Scientist: The binder covers a patch of strands and a short helical stretch on a DUF2507 domain-containing protein from Bacillales.

The target sequence is: MSTTNTQNFPLFGYELIRDHVLSSVLGKNEEDILYWCGKELARKFPLYSMEEAVSFFQEAGWGELSIEKQSKDETFYTLTGDPEAMQFDKRCFRLESGFLAAQQEKISGFLTECYDEKKAKRGLVRFHVKWDLKDKL

The starting nanobody, numbered sequentially along its chain, is: QVQLVESGGGLVQPRGSLRLSCAASGFTDDIWAWSWYRQAPGKEREMVSTILVNTPYTNYSDSVKGRFTISRDNAKNTVYLHMNSLKPEDTAVYYCNAELNYDDPWGQGTQVTVSS

Computed backbone of the complex, before any changes:
Amino acid sequence: MSTTNTQNFPLFGYELIRDHVLSSVLGKNEEDILYWCGKELARKFPLYSMEEAVSFFQEAGWGELSIEKQSKDETFYTLTGDPEAMQFDKRCFRLESGFLAAQQEKISGFLTECYDEKKAKRGLVRFHVKWDLKDKL
Amino acid sequence: QVQLVESGGGLVQPRGSLRLSCAASGFTDDIWAWSWYRQAPGKEREMVSTILVNTPYTNYSDSVKGRFTISRDNAKNTVYLHMNSLKPEDTAVYYCNAELNYDDPWGQGTQVTVSS
């Protein structure tokens, strides 16, 4: 549930920063640095449950996140949205991956990683969040 | 080891309708998405529609929006494509695809021919 009055922002302005400026500045390190940045965002904007990630993604303009499948040591999410807003072919989704990994790790108490797989032709990204039940924090 | 079998193709008049089916057999527990693709002679295989198994998400190419409807029956491990208002440009071999965590098998295809 959104807690803010959101004005329409230029989509192109977001794309300039997210898909062009960041890519140019970070270069070959983009994936690793964005993954770390996603974890930093999770520290700054902690969630109490992973269900809250749905609202966070919508508020952040990251798209429509759905919890696809949960088990005791992994969760799959799908991310969808308007293809022009989401830029599935170009965008590095390691930012979102790091955010999900860090939120899950904090909530579950186990060492957690997140992998993303772009399915651009299907109009989605799939996130695989996996934690290790042997690695309690 | 998932095997996909399409059925329901055939010859149909313009503005006609067809219903394609695709049934999965084998170890189907990990199927999380279904898609229909098509390939017309001399063209690349293109996505027609996608449906997710565990959420209500569907997606359609612009060329079929409003005319085709994808649906699924999870209990039967089956996906359907309801094709209405068919046009000659819909003539193609239609392929079923399933996504699993570590495999994405394809069916052999079923021919749809729309003739005037």

What is that surface like?

Colleague: Charged target residues, including Glu68, Lys69, Lys119, Arg122 and Arg126, lie among uncharged ones such as Phe76, Thr78, Thr80 and Leu124. All the structures and binding effects here come from computation, not measurement. Each mutant is compared with the incumbent, the best design so far.

Scientist: What does A33L do in CDR1?

Colleague: It is predicted to boost binding greatly, and the mutant becomes the incumbent. Ala33 only grazes the target's Arg122, whereas leucine rests against both Arg122 and Leu124. The binder's framework Met47 also comes to lie against Arg122. The larger hydrophobic side chain probably fills space that alanine leaves empty.

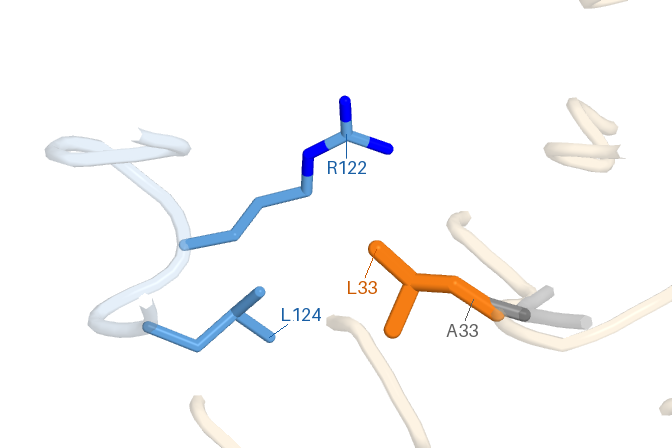
A33L is shown by the target's Arg122 and Leu124, with the old side chain gray, the new one orange and target residues blue. Each close-up shows one of several predicted models, with close polar atoms joined by dashes; a bond that most other predictions lack is treated as absent in the text.

Scientist: And D29S, in the same loop?

Colleague: That is predicted to be neutral, so the incumbent stays. Neither aspartate nor serine keeps a lasting contact with the target, which may be why the charge is dispensable.

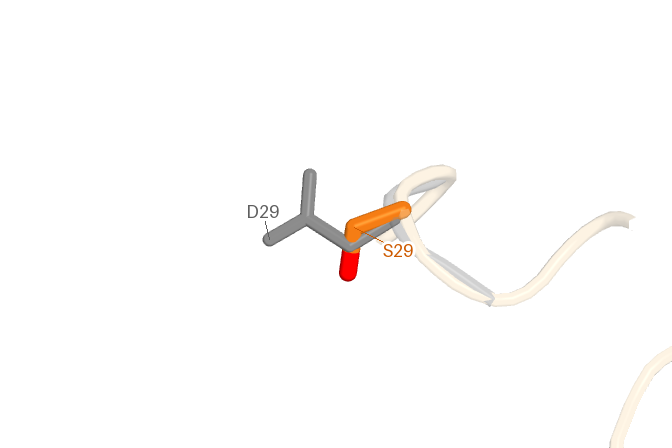
D29S is shown, with no target residue near enough to draw.

Scientist: How about Y57L in CDR2?

Colleague: This mutant is expected to be a much weaker binder. Tyr57 lies against the target's Thr80 and hydrogen-bonds to the backbone of Arg122 and Gly123. With leucine, the complex cannot be modelled reliably, so the new contacts are unknown. Losing the broad aromatic ring is a plausible cause.

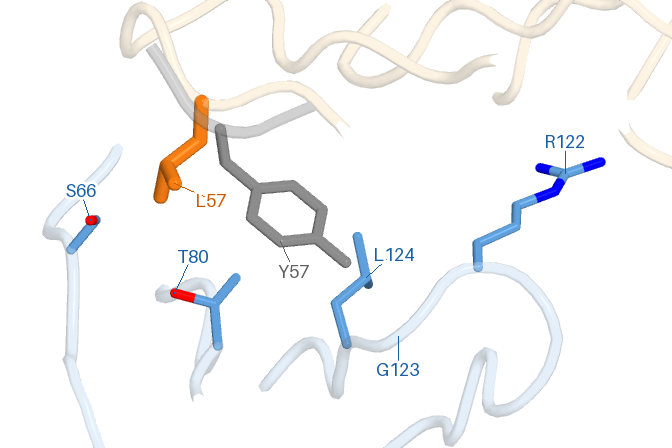
Y57L is shown with the target's Thr80, Arg122, Gly123 and Leu124.

Scientist: What happens with N54R+N59V, both in CDR2?

Colleague: The pair is predicted to impair binding. Asn54 hydrogen-bonds to the backbone of the target's Glu68, and Asn59 to that of Arg122. Arginine and valine touch those residues without making the bonds. The binder's Tyr37 gains a hydrogen bond to Arg122, but its Leu33, Met47 and Leu52 lose packing against the target's Leu124, Arg122 and Thr78, respectively. Neither substitution can be blamed alone.

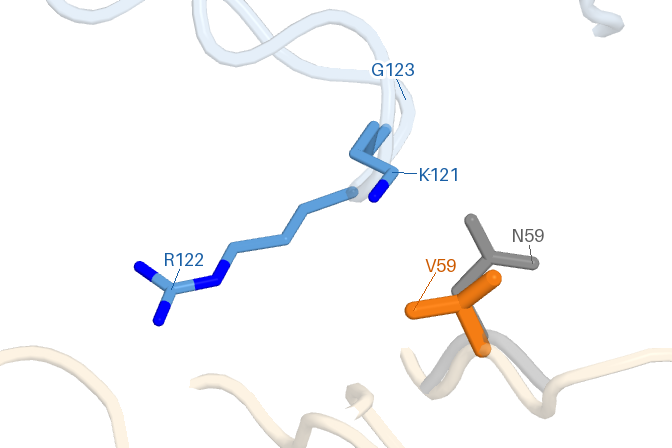
N59V is shown beside the target's Lys121, Arg122 and Gly123.

Scientist: And N54P by itself?

Colleague: It is predicted to be strongly deleterious. Proline hardly reaches the target's Glu68, the backbone hydrogen bond disappears, and the binder's Trp32 also loses touch with Glu68. That bond probably matters, though proline's rigid ring may also distort the loop.

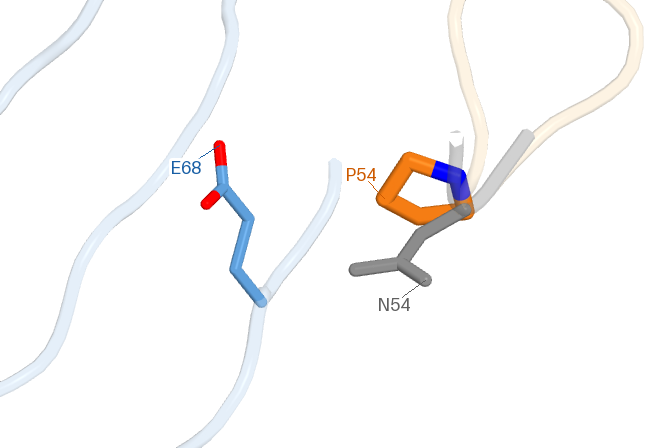
N54P is shown next to the target's Glu68.

Scientist: What about L52N+N97H, spanning CDR2 and CDR3?

Colleague: Together they are predicted to diminish binding. Position 52 trades packing against the target's Thr78 for a hydrogen bond to it, while His97 keeps the bond Asn97 makes to Arg122. New contacts form with the target's Glu68 and Lys119, but the binder's Asp30 loses its salt bridge to Lys69, and Trp32 leaves Thr78. Poorer hydrophobic cover of Thr78 may contribute, although the two substitutions cannot be separated.

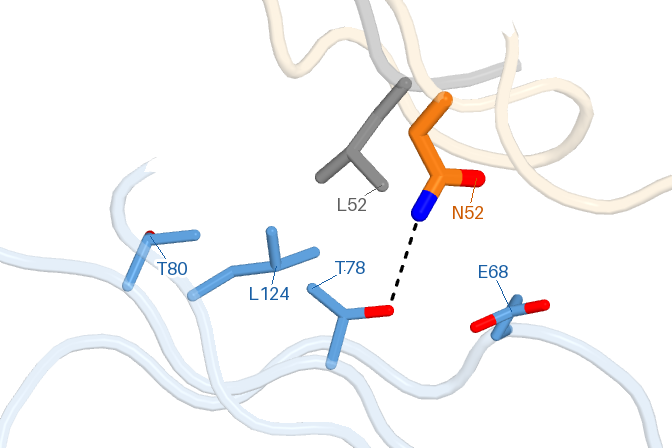
L52N is shown among the target's Glu68, Thr78, Thr80 and Leu124.

Scientist: Where does D30S, in CDR1, come out?

Colleague: It is predicted to leave binding about the same, and is not kept. Aspartate forms a salt bridge with the target's Lys69, which serine merely brushes. The bridge seems to add little, perhaps because water competes well for those charges.

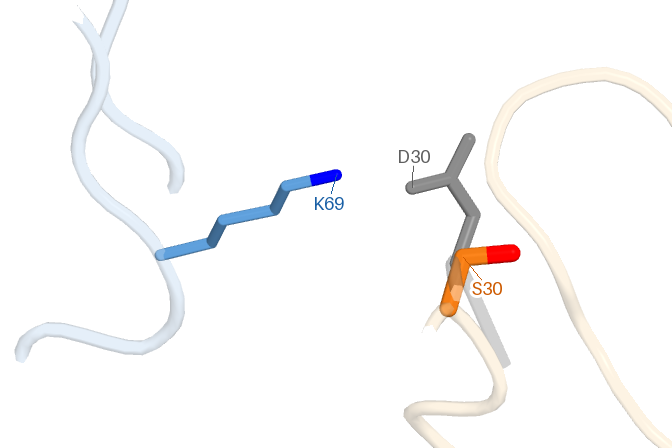
D30S is shown near the target's Lys69.

Scientist: What is the effect of N101L in CDR3?

Colleague: Binding is predicted to diminish sharply. Asn101 sits against the target's Phe76 and hydrogen-bonds to Arg126. Leucine touches Phe76 and Lys69 and bonds to Arg126 through backbone, while the binder's Trp32 gains a hydrogen bond to Glu68. Those gains evidently fall short, suggesting that a polar side chain suits the spot beside Arg126.

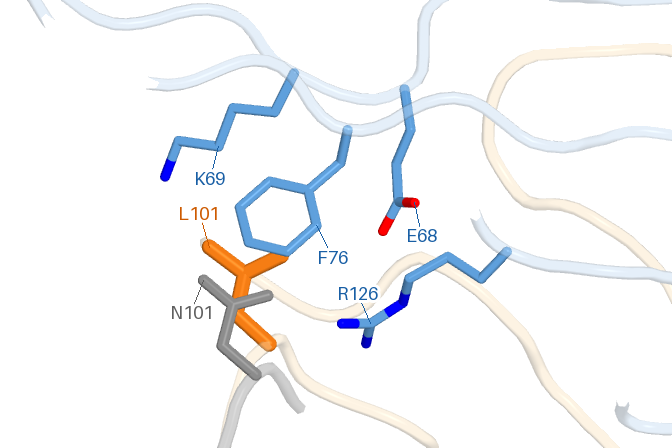
N101L is shown with the target's Glu68, Lys69, Phe76 and Arg126.

Scientist: How does W32Q+E99W fare, across CDR1 and CDR3?

Colleague: It is expected to be a far weaker binder. In the incumbent, Trp32 spreads over the target's Glu68, Thr78, Lys119, Leu124 and Arg126, and Glu99 forms salt bridges with Lys119 and Arg122. The mutant has no trustworthy modelled placement. It gives up a broad ring at one site and a complementary charge at the other, and either loss could be responsible.

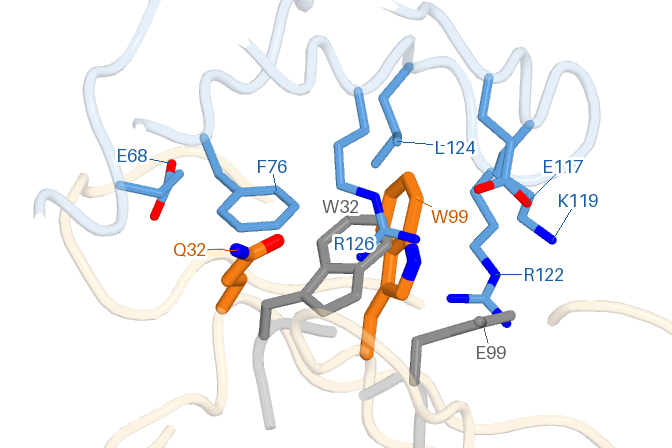
W32Q+E99W is shown with target residues including Glu68, Lys119, Arg122, Leu124 and Arg126.

Scientist: And L33V+S35R in CDR1?

Colleague: That combination is predicted to impair binding severely. Leu33 meets the target's Arg122 and Leu124, and Ser35 hydrogen-bonds to Arg122, but how the mutant would sit is uncertain. Valine has less reach, and arginine would bring bulk and positive charge close to Arg122. Either or both might explain the result.

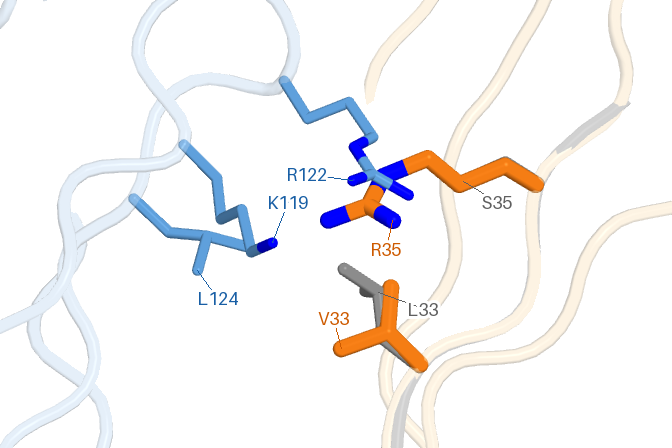
L33V+S35R is laid onto the earlier design's pose, by the target's Lys119, Arg122 and Leu124.

Scientist: What does Y57W do in CDR2?

Colleague: It is predicted to improve binding, and joins A33L in the incumbent. Tryptophan gives up tyrosine's hydrogen bonds to the target's backbone, but keeps the contact with Thr80 and lies across Gly123 and Leu124. Taken with the leucine result, this suggests that a wide aromatic face matters more here than the hydroxyl.

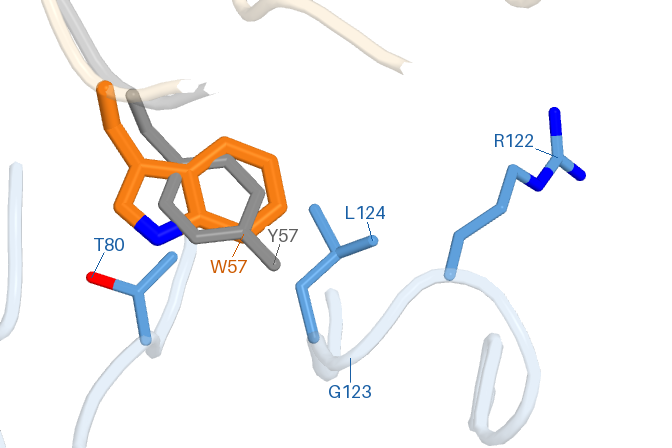
Y57W is shown with the target's Thr80, Arg122, Gly123 and Leu124.

Scientist: How about nearby T55I?

Colleague: The substitution is predicted to be neutral and is not adopted. Thr55 just skims the target's Ser66, whereas isoleucine settles against Ser66, Glu68 and Thr78. The binder's Trp32 loses its contact with Thr78, so gain and loss may cancel.

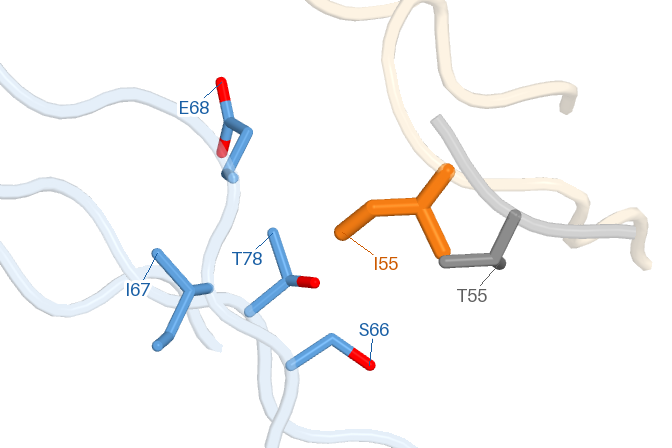
T55I is shown beside the target's Ser66, Ile67, Glu68 and Thr78.

Scientist: What about D29S on the current incumbent?

Colleague: Again, binding is predicted to be essentially unchanged. Neither side chain at this CDR1 position engages the target consistently, and Asp29 stays.

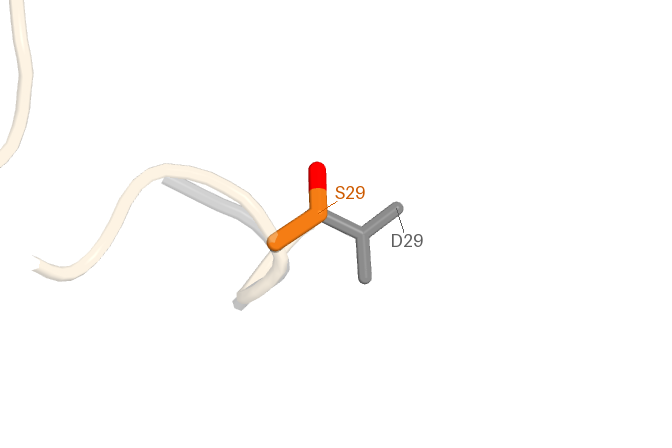
D29S is shown, with no target residue within drawing range.

Scientist: And L33W+N101D, in CDR1 and CDR3?

Colleague: This pair is predicted to be highly deleterious. It replaces Leu33, which meets the target's Arg122 and Leu124, and Asn101, which meets Phe76 and Arg126. No dependable bound structure emerges. Tryptophan may be too bulky for leucine's space, but the aspartate could also be responsible.

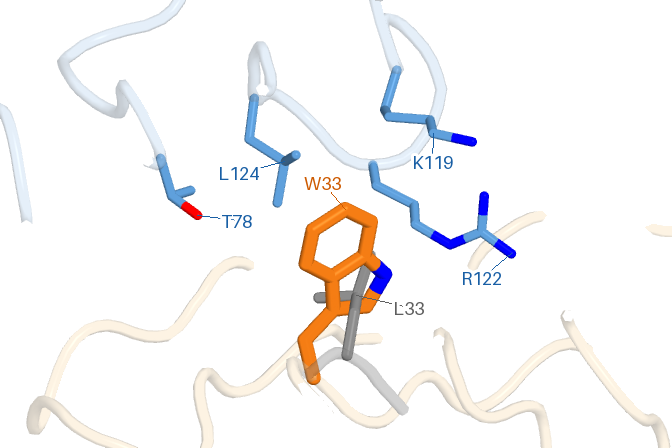
L33W is shown among the target's Thr78, Lys119, Arg122 and Leu124.

Scientist: What comes of T55I+D104S, in CDR2 and CDR3?

Colleague: The mutant is expected to be a stronger binder, and both substitutions enter the incumbent. Ile55 rests against the target's Ser66 and Glu68, where threonine only skims Ser66, and the binder's Trp32 again leaves Thr78. Neither Asp104 nor Ser104 holds a contact with the target. Since T55I alone is predicted to be neutral, D104S seems to contribute, by itself or in combination, but the contacts do not explain how.

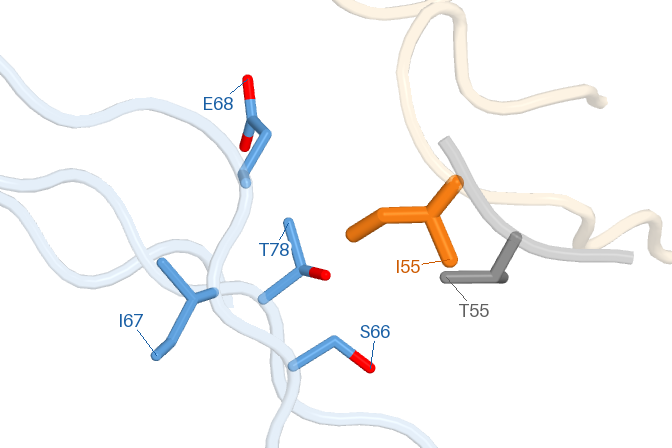
T55I is shown with the target's Ser66, Ile67, Glu68 and Thr78.

Scientist: What does L33D do in CDR1?

Colleague: It is predicted to diminish binding. Aspartate still touches the target's Arg122 and forms salt bridges with it and Arg126, but loses leucine's contact with Leu124. The binder's Trp32 shifts from Lys119 and Leu124 toward Lys69 and Phe76, and its Met47 leaves Arg122. The new charge pairs apparently cannot repay the lost packing and the cost of stripping water from a carboxylate.

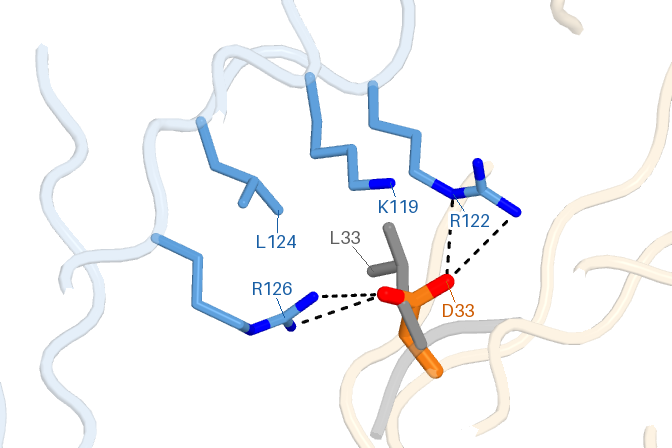
L33D is shown with the target's Lys119, Arg122, Leu124 and Arg126.

Scientist: And E99D in CDR3?

Colleague: That is predicted to be neutral, so Glu99 stays. Aspartate preserves the salt bridges to the target's Lys119 and Arg122. Being shorter, it loses glutamate's packing against them but avoids the like charge of the target's Glu117, while the binder's Asn101 regains contact with Phe76. These effects may balance.

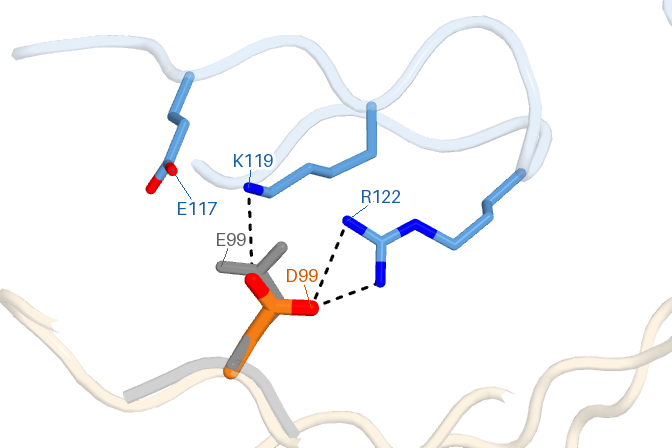
E99D is shown by the target's Glu117, Lys119 and Arg122.

Scientist: Which design is best overall?

Colleague: The one carrying A33L+T55I+Y57W+D104S. It is expected to be a much stronger binder than the starting nanobody, and its interface is modelled with confidence.

Its sequence is: QVQLVESGGGLVQPRGSLRLSCAASGFTDDIWLWSWYRQAPGKEREMVSTILVNIPWTNYSDSVKGRFTISRDNAKNTVYLHMNSLKPEDTAVYYCNAELNYDSPWGQGTQVTVSS

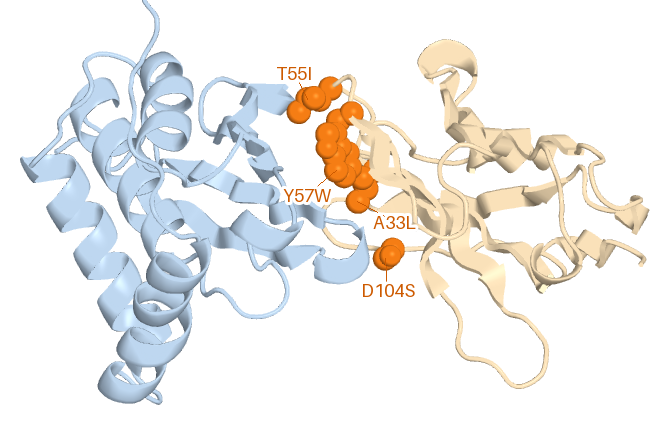
The whole final complex is shown with the target pale blue, the binder pale orange and side chains that differ from the start as orange spheres.

Scientist: So what does this target want from a binder?

Colleague: The predictions favor enclosing the target's Arg122 and covering its Leu124. On the binder, that means a medium-sized hydrophobic leucine at 33 and a large aromatic at 57, preferably tryptophan. Trp32 and Leu52 extend the cover over the strands, while Ser35, Asn59 and Asn97 hydrogen-bond to Arg122, though none of these is changed in isolation.

They also favor asparagine at binder positions 54 and 101, facing the target's Glu68 backbone and Arg126. Either acidic residue serves at 99, opposite the target's Lys119 and Arg122. Binder positions 29 and 30 tolerate serine, and Ile55 is favored when paired with Ser104.

The substitutions to avoid are aspartate at 33, proline at 54, and leucine at 57 or 101. An added salt bridge or extra contact is not expected to help if it costs the packing and hydrogen bonds already in place.